# Fitting two helices around a tyrosine of Csm2

A tyrosine sits in the middle of this site, with a greasy methionine and proline on one side and a positively charged loop on the other. It belongs to the CRISPR system Cms protein Csm2 from Desulfurella, our target for a 67-residue minibinder.

Target sequence: MNERENSYEKDNSEQKNPSHNITPKDYFKPNSDIVKDDLFSVTANKITESFSKEGKIKGIRIIRKFYDEVLRLRLKLDSANDKEKKFVEILPYLKMLIPKVVYFKNRKNVNVDESFESFIKMNIENITKVKEFEVFCDLFEAVLAYTKKYKEQ

Starting binder: MDMEELFEELEEVYERYRELREEAGKEDRRRIDRIVDRYEERFDEAIDEKDAEEFERLIRELRRRIR

A model of the two together, with the target as the first chain:
């Protein structure tokens, strides 16, 4: 007789703060490639807010460097004749940002918050289409813009 | 090797550093913290320049110095 009353608190089924733990499937209106109306405004602002504590964000300079890398990959994609082929070629370099953000989260000095680490991991692990990568780039640009509301910690 | 593998290797070095730091006395902790401080600046340069060879060399040096 192994019932739920003996179970531990497992939060597997619940989203932690869905406003800042989104994945590419959350970018679009249901069953479409149409971006949600507030993705780059309300959602981006909430994501950036999740990086903050008491009006400050750790490592805004590091966050900007991550965006610069994403932008560099986007520009390679934008200049390609065959975007689908180019996307396959750049995807490994996009995913390299995952171990990189782990390092910048865990290093001793000038680091980033776990919410920024989650933002990078949750989105990049789940990008499988050109459109998802393109929207991610635009989302990250908006997120970075909202960091200007905060002081660097 | 490639940058992804180097970041993974570096994370292993940092896991070891945190273990040693937790077990160390105050003076030993201060010493290893100063070593790590110096390497983080050099890591930043190697990462910014995408210099995988230098990054790898620095990772291996740090691993040896914090043993």
């Amino acid at each position: 007789m192994n019932e739920r009353e003996n179970s531990y608190e497992k939060d597997n089924s619940e989203q932690k703060n869905p406003s800042h733990n989104i994945t590419p499937k959350d970018y679009f209106k249901p069953n479409s490639d149409i971006v949600k109306d507030d993705l780059f405004s309300v959602t981006a602002n909430k994501i950036t807010e999740s990086f903050s504590k008491e009006g400050k964000i750790k490592g805004i300079r590091i966050i900007r460097k991550f965006y610069d890398e994403v932008l560099r990959l986007r520009l390679k994609l934008d200049s390609a004749n065959d975007k689908e082929k180019k996307f396959v070629e750049i995807l490994p370099y996009l995913k390299m940002l995952i171990p990189k953000v782990v390092y910048f989260k865990n290093r001793k000095n000038v680091n980033v918050d776990e919410s920024f680490e989650s933002f990078i991991k949750m989105n990049i692990e789940n990008i499988t289409k050109v459109k998802e990568f393109e929207v991610f780039c635009d989302l990250f640009e908006a997120v970075l813009a909202y960091t200007k509301k905060y002081k660097e910690q | 090797m490639d940058m992804e593998e180097l970041f993974e290797e570096l994370e292993e070095v940092y896991e070891r550093y945190r273990e040693l730091r937790e077990e160390a006395g105050k003076e030993d902790r201060r010493r290893i913290d100063r070593i790590v401080d110096r390497y983080e600046e050099r890591f930043d340069e190697a990462i910014d320049e995408k210099d995988a060879e230098e990054f790898e060399r620095l990772i291996r040096e740090l691993r040896r110095r914090i043993r």

Every structure and binding outcome here is computed, and none has been measured.

The binder's first helix lays F7, L10 and Y14 against that tyrosine, the target's Y103. Its second helix brings D33, D37, E40 and D44 to the target loop formed by R107, K108 and N109. Each trial is compared with the working design, the best one so far.

## The rim and the loop

Predicted binding verdict, R18K and R42K in the binder: improved. Position 18, on the first helix, goes from grazing the target's N106 to having no stable contact, and position 42, on the second, has none before or after. The binder's E40 gains a salt bridge to R107, but neither mutation can be credited alone. Both enter the working design.

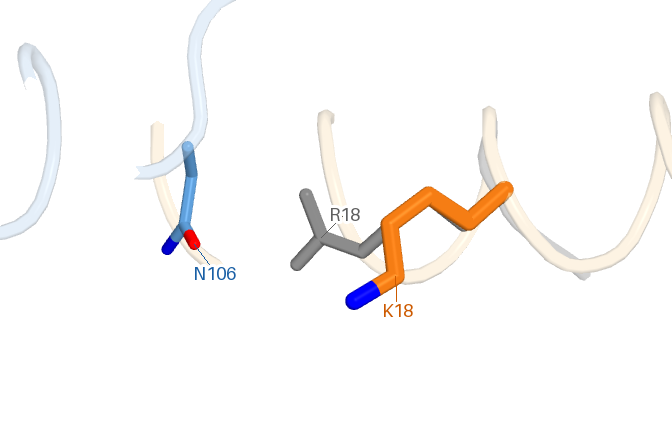
R18K near the target's N106, with the old side chain in gray, the new one in orange and target residues in blue. The close-ups each come from a single predicted structure, whose polar contacts are dashed; some don't hold up in repeat predictions, and the text doesn't count them.

If we introduce Y14H and D44E, the prediction is much looser binding. H14 still meets the target's Y103 and R107, while the longer E44 keeps its salt bridge to R107, adds others to R61 and K65, and reaches F104. Contacts with P99, V102 and K108 are lost elsewhere. Extra salt bridges evidently guarantee nothing.

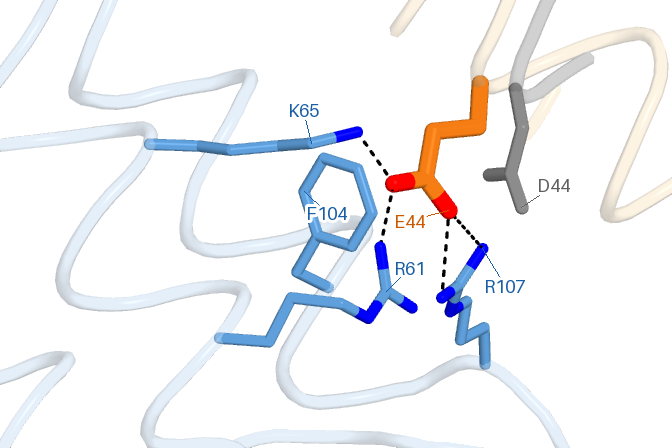
D44E with the target's R61, K65, F104 and R107.

## The methionine and proline patch

Summary for F7D: a predicted setback. The binder's phenylalanine spans the target's M96, P99, K100 and Y103. With aspartate the binder shifts, and D7 lies against I98 and P99, close to the like charge of E125. An acid probably sits poorly in those surroundings.

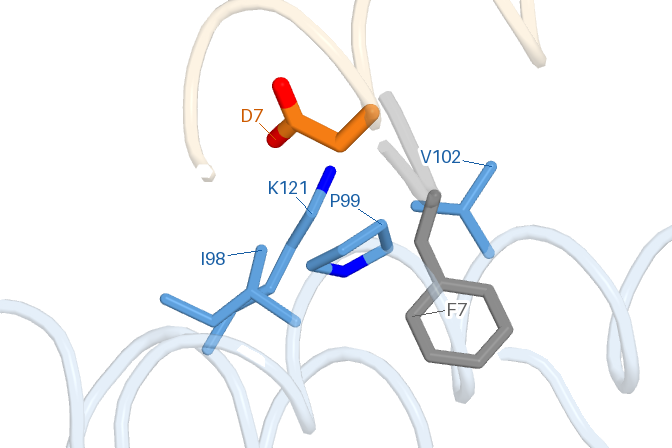
F7D with the target's I98, P99, V102 and K121, the old binder overlaid on the new pose.

E4A, applied to this binder, yields a tighter predicted binder of the target. Near the start of the first helix, glutamate rests on the target's P99, whereas alanine only brushes M96 and P99. Removing a charge beside a nonpolar patch may help, as may alanine's preference for helices. A4 joins the working design.

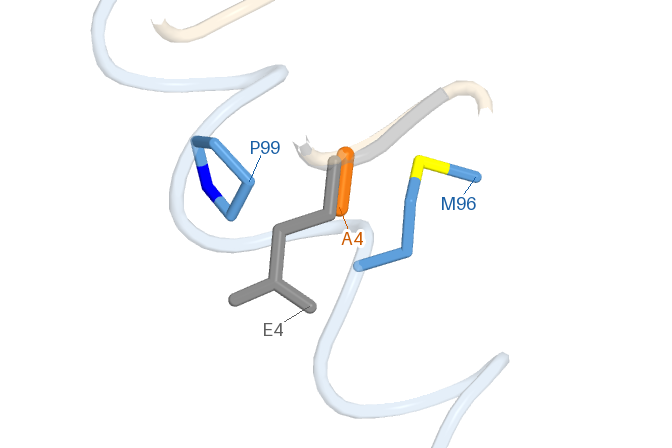
E4A beside the target's M96 and P99.

## Around Y103 and the loop

Predicted binding verdict, E11M and Y14K in the binder: much worsened. Beforehand, E11 touches the target's V102, and Y14 lies against Y103 and R107. Afterwards, the binder cannot be placed reliably. A lysine facing R107 could be repelled, though either mutation may be responsible.

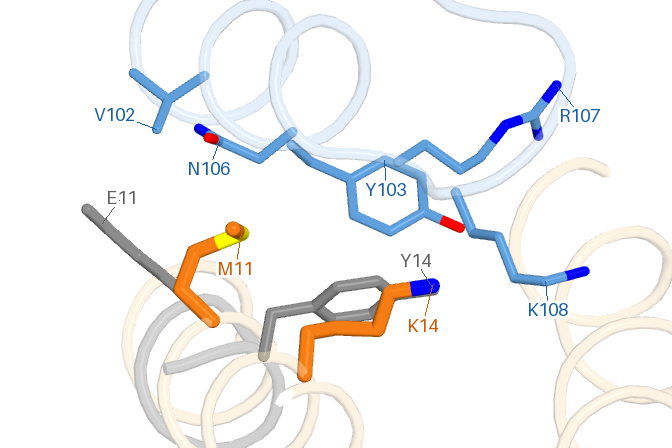
Y14K and E11M with the target's V102, Y103, N106, R107 and K108.

If we introduce E40K, we can expect far looser binding. The binder's E40 forms a salt bridge with the target's R107 and hydrogen bonds with the backbone of K108 and N109, as well as N109's side chain. With lysine, no dependable binding position emerges, probably because a positive group replaces a hydrogen-bond acceptor at an already positive loop.

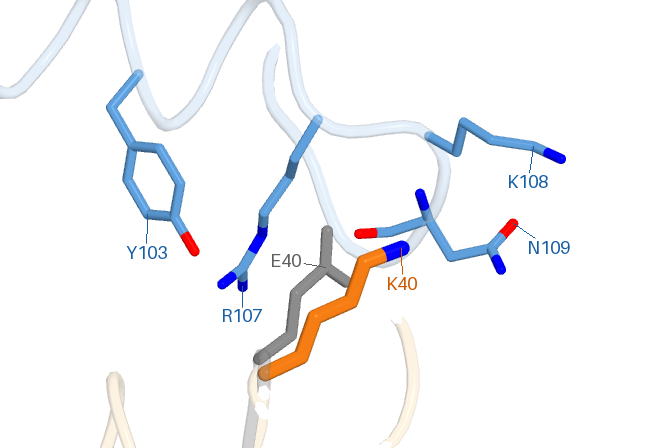
E40K with the target's Y103, R107, K108 and N109.

## Back at the nonpolar patch

Summary for F7G: a neutral change in predicted binding. Glycine gives up the ring's broad contact, merely skimming the target's P99 and V102. The binder shifts, bringing its M3 and L6 onto P99, which may compensate. This suggests that F7D suffers from more than losing the ring. The working design keeps F7.

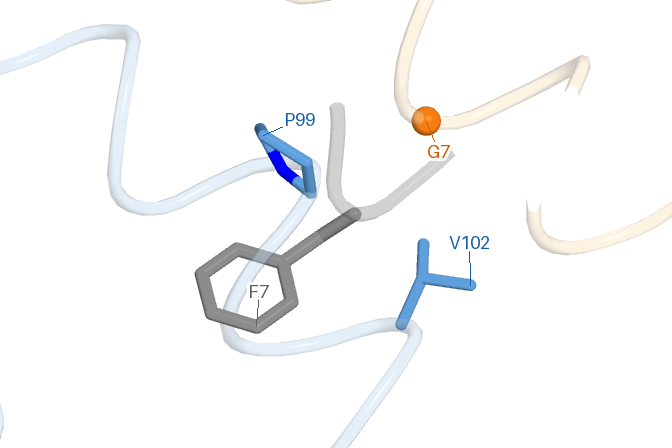
F7G with the target's P99 and V102, the old binder overlaid on the new pose.

A4E and D33Y, applied to this binder, yield a much looser predicted binder of the target. The restored glutamate leans on the target's M96, and Y33 touches K108 as the aspartate does. One mutation undoes an earlier gain and the other removes an acid near a lysine, so both could contribute.

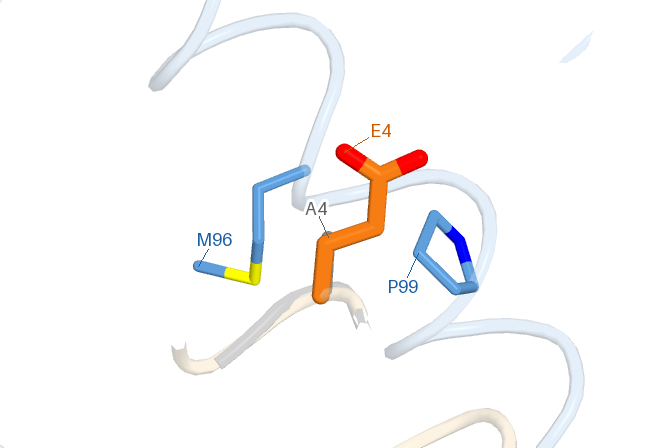
A4E beside the target's M96 and P99.

## The side chains facing K108 and Y103

Predicted binding verdict, D33W in the binder: sharply worsened. Tryptophan still touches the target's K108, but the binder's E40 loses its salt bridge to R107 and a hydrogen bond to N109. Together with the D33Y trial, this suggests that a small acid suits the loop better than a bulky ring.

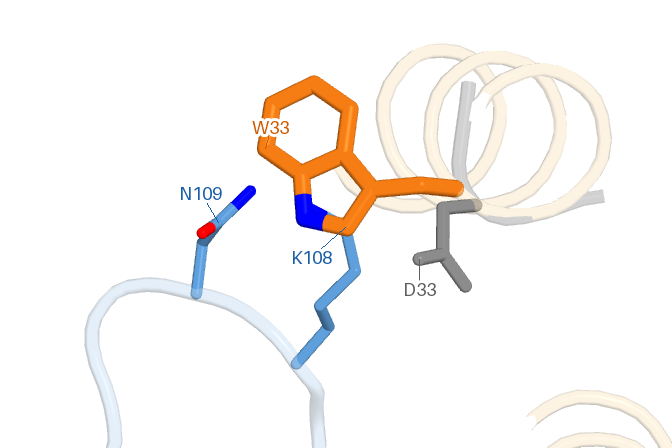
D33W with the target's K108 and N109.

If we introduce Y14L, the modelled result is looser binding. Leucine keeps the contact with the target's Y103 but loses R107, and the binder's E40 slips from K108 toward N109. Tyrosine's longer, flat side chain may be better at spanning the target's helix and loop.

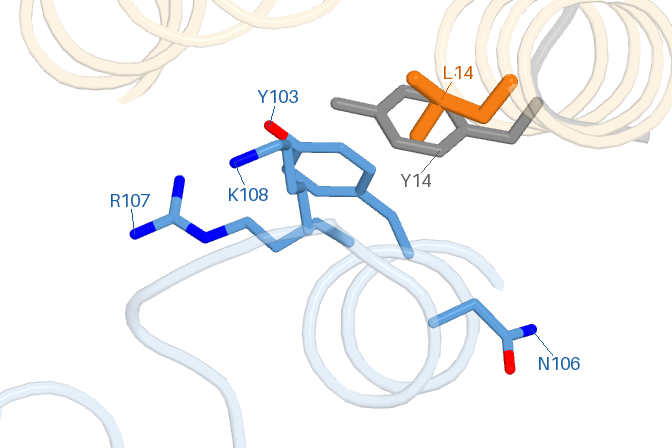
Y14L with the target's Y103, N106, R107 and K108.

Summary for A4F and Y14M: a large predicted setback. F4 presses more fully on the target's M96 and P99, while M14, like leucine, holds Y103 and loses R107. The added nonpolar contact at position 4 does not make the pair a success, and their separate effects are unknown.

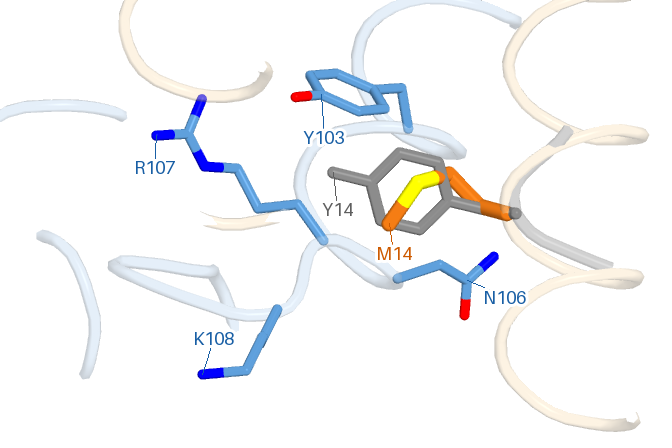
Y14M with the target's Y103, N106, R107 and K108.

## The binder's tip and first helix

D2S, applied to this binder, yields a binder predicted to be about equivalent to the working design. Neither residue at this spot, just before the first helix, makes a lasting target contact. The binder's E11 gains a hydrogen bond to N106 without evident benefit, and D2 stays.

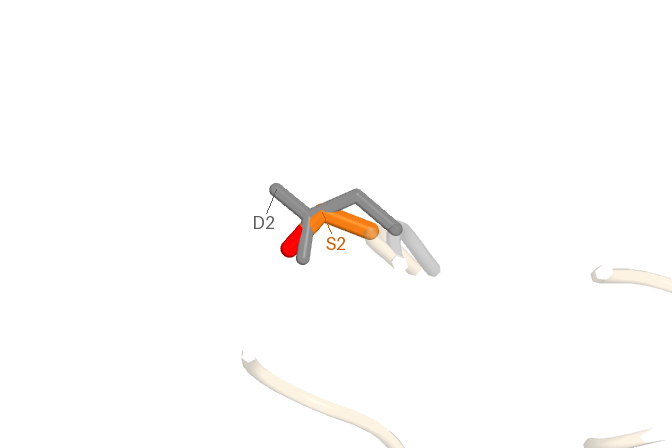
D2S, with no target residue close enough to draw.

Predicted binding verdict, Y14R in the binder: greatly worsened. Arginine retains the contacts with the target's Y103 and R107 and adds a hydrogen bond to the N106 backbone, while the binder's E40 loses its salt bridge. As with Y14K, a positive charge beside R107 is a plausible cost.

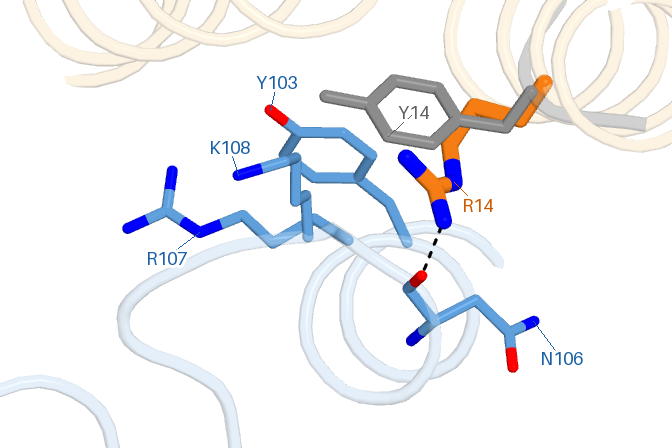
Y14R with the target's Y103, N106, R107 and K108.

If we introduce L10F, the computed outcome is much looser binding. Phenylalanine meets the target's Y103 just as leucine does, but the binder's Y14 leaves Y103 for N106 and the K108 backbone. The larger ring seems to crowd out its neighbor.

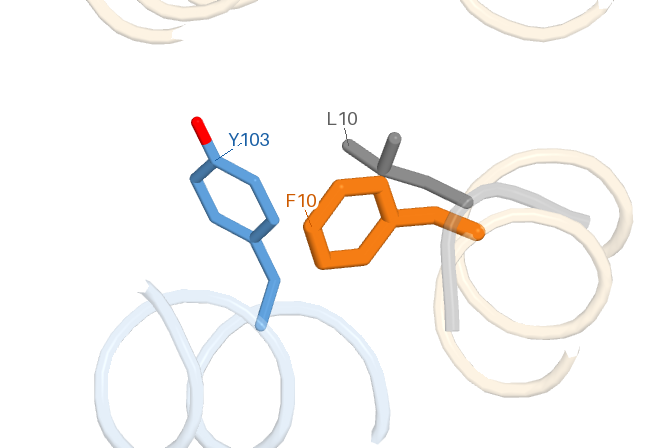
L10F against the target's Y103.

Summary for K18R: a predicted neutral change. Both side chains just graze the target's N106. The binder's E40 loses its salt bridge to R107 here too, so that loss alone is unlikely to explain the D33W and Y14R results. K18 remains, though this reversal gives it no clear credit for the first trial's gain.

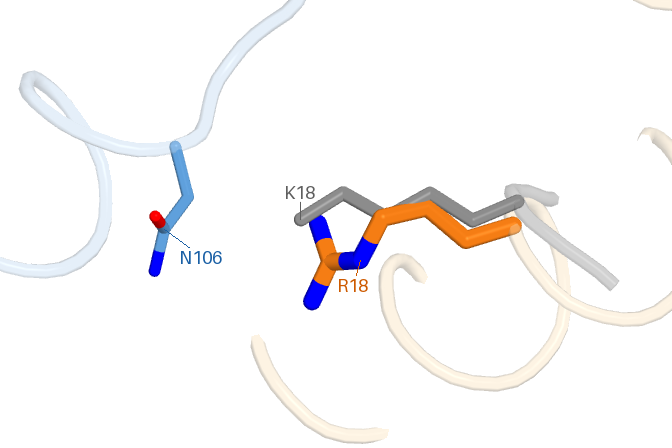
K18R near the target's N106.

L10A and Y14Q, applied to this binder, yield predicted binding on a par with the working design. A10 still touches the target's Y103, and Q14 reaches both Y103 and R107. The binder's E11 and Y17 pick up contacts with Y103 and K108, respectively, perhaps offsetting the smaller side chains. The pair is tolerated but not kept.

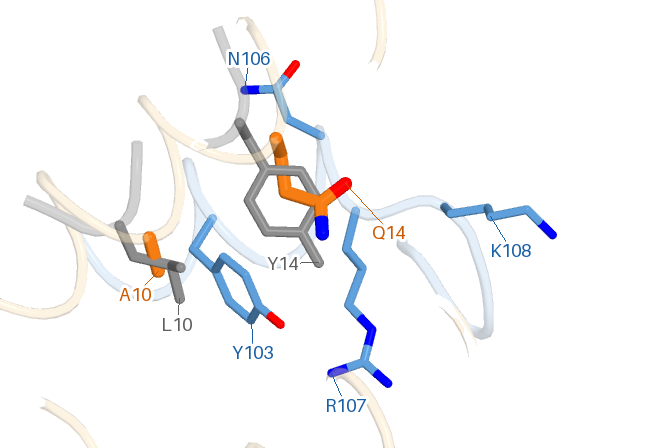
Y14Q and L10A with the target's Y103, N106, R107 and K108.

Predicted binding verdict, E11T in the binder: improved. Glutamate lies against the target's V102, whereas threonine only lightly touches V102, Y103 and N106. The binder's K18 now hydrogen bonds to N106, and Y17 reaches K108, though I47 leaves Y103. A shorter, uncharged side chain may let the helix settle toward the loop. T11 is carried forward.

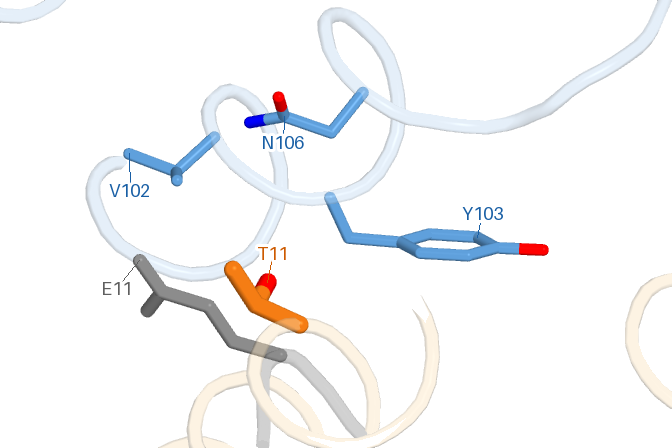
E11T with the target's V102, Y103 and N106.

If we introduce L10Q, we should expect far looser binding. Glutamine still meets the target's Y103, but the binder's A4 loses M96 and D37 stops resting against K108. A polar amide may be ill suited to a spot that leucine fills with hydrocarbon.

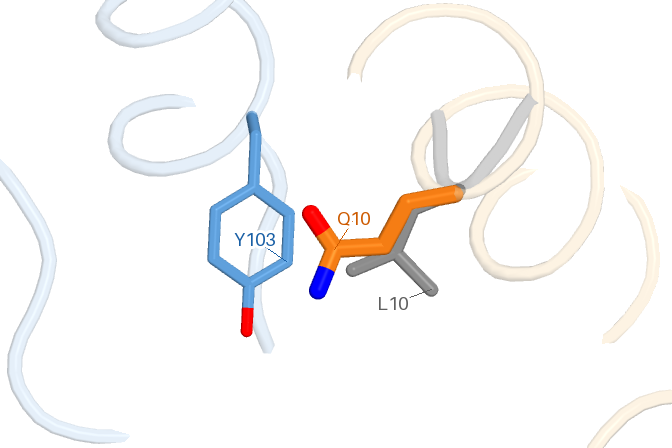
L10Q against the target's Y103.

## What Csm2 asks of a binder

The best design carries E4A, E11T, R18K and R42K. Its interface is modelled with confidence, and its predicted binding is far better than at the start.

Final binder: MDMAELFEELTEVYERYKELREEAGKEDRRRIDRIVDRYEEKFDEAIDEKDAEEFERLIRELRRRIR

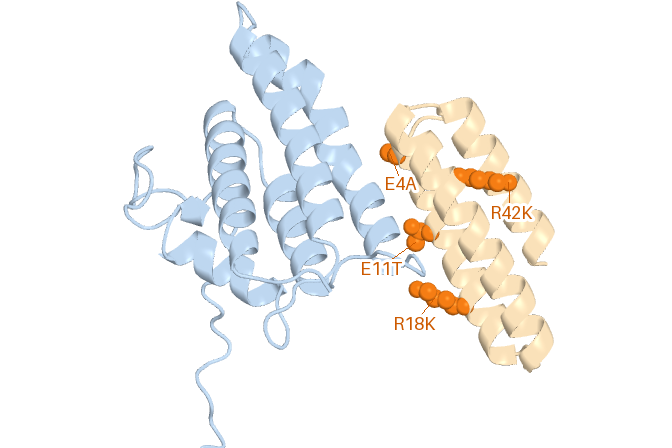
The final complex, with the target in pale blue, the binder in pale orange and the changed side chains as orange spheres.

At the target's R107, K108 and N109 loop, the predictions favor acids on the binder's second helix. E40 supplies hydrogen bonds and D33 flanks K108, while D37 and D44 form salt bridges, although neither of those two is tested alone. Avoid a positive charge at 40 or a large ring at 33.

Against the target's Y103, they favor a modest nonpolar side chain at binder position 10 and tyrosine at 14. Phenylalanine and glutamine fare badly at 10, as do leucine and arginine at 14. Glutamine at 14 holds level in the company of A10, so an aromatic ring is not indispensable.

Along the target's M96, P99 and V102, they favor small, uncharged residues at binder positions 4 and 11. F7 covers the patch well, and while glycine is tolerated there with a shift in pose, aspartate is best avoided. Both single mutations that improve predicted binding trim away a glutamate at the edge of this nonpolar surface.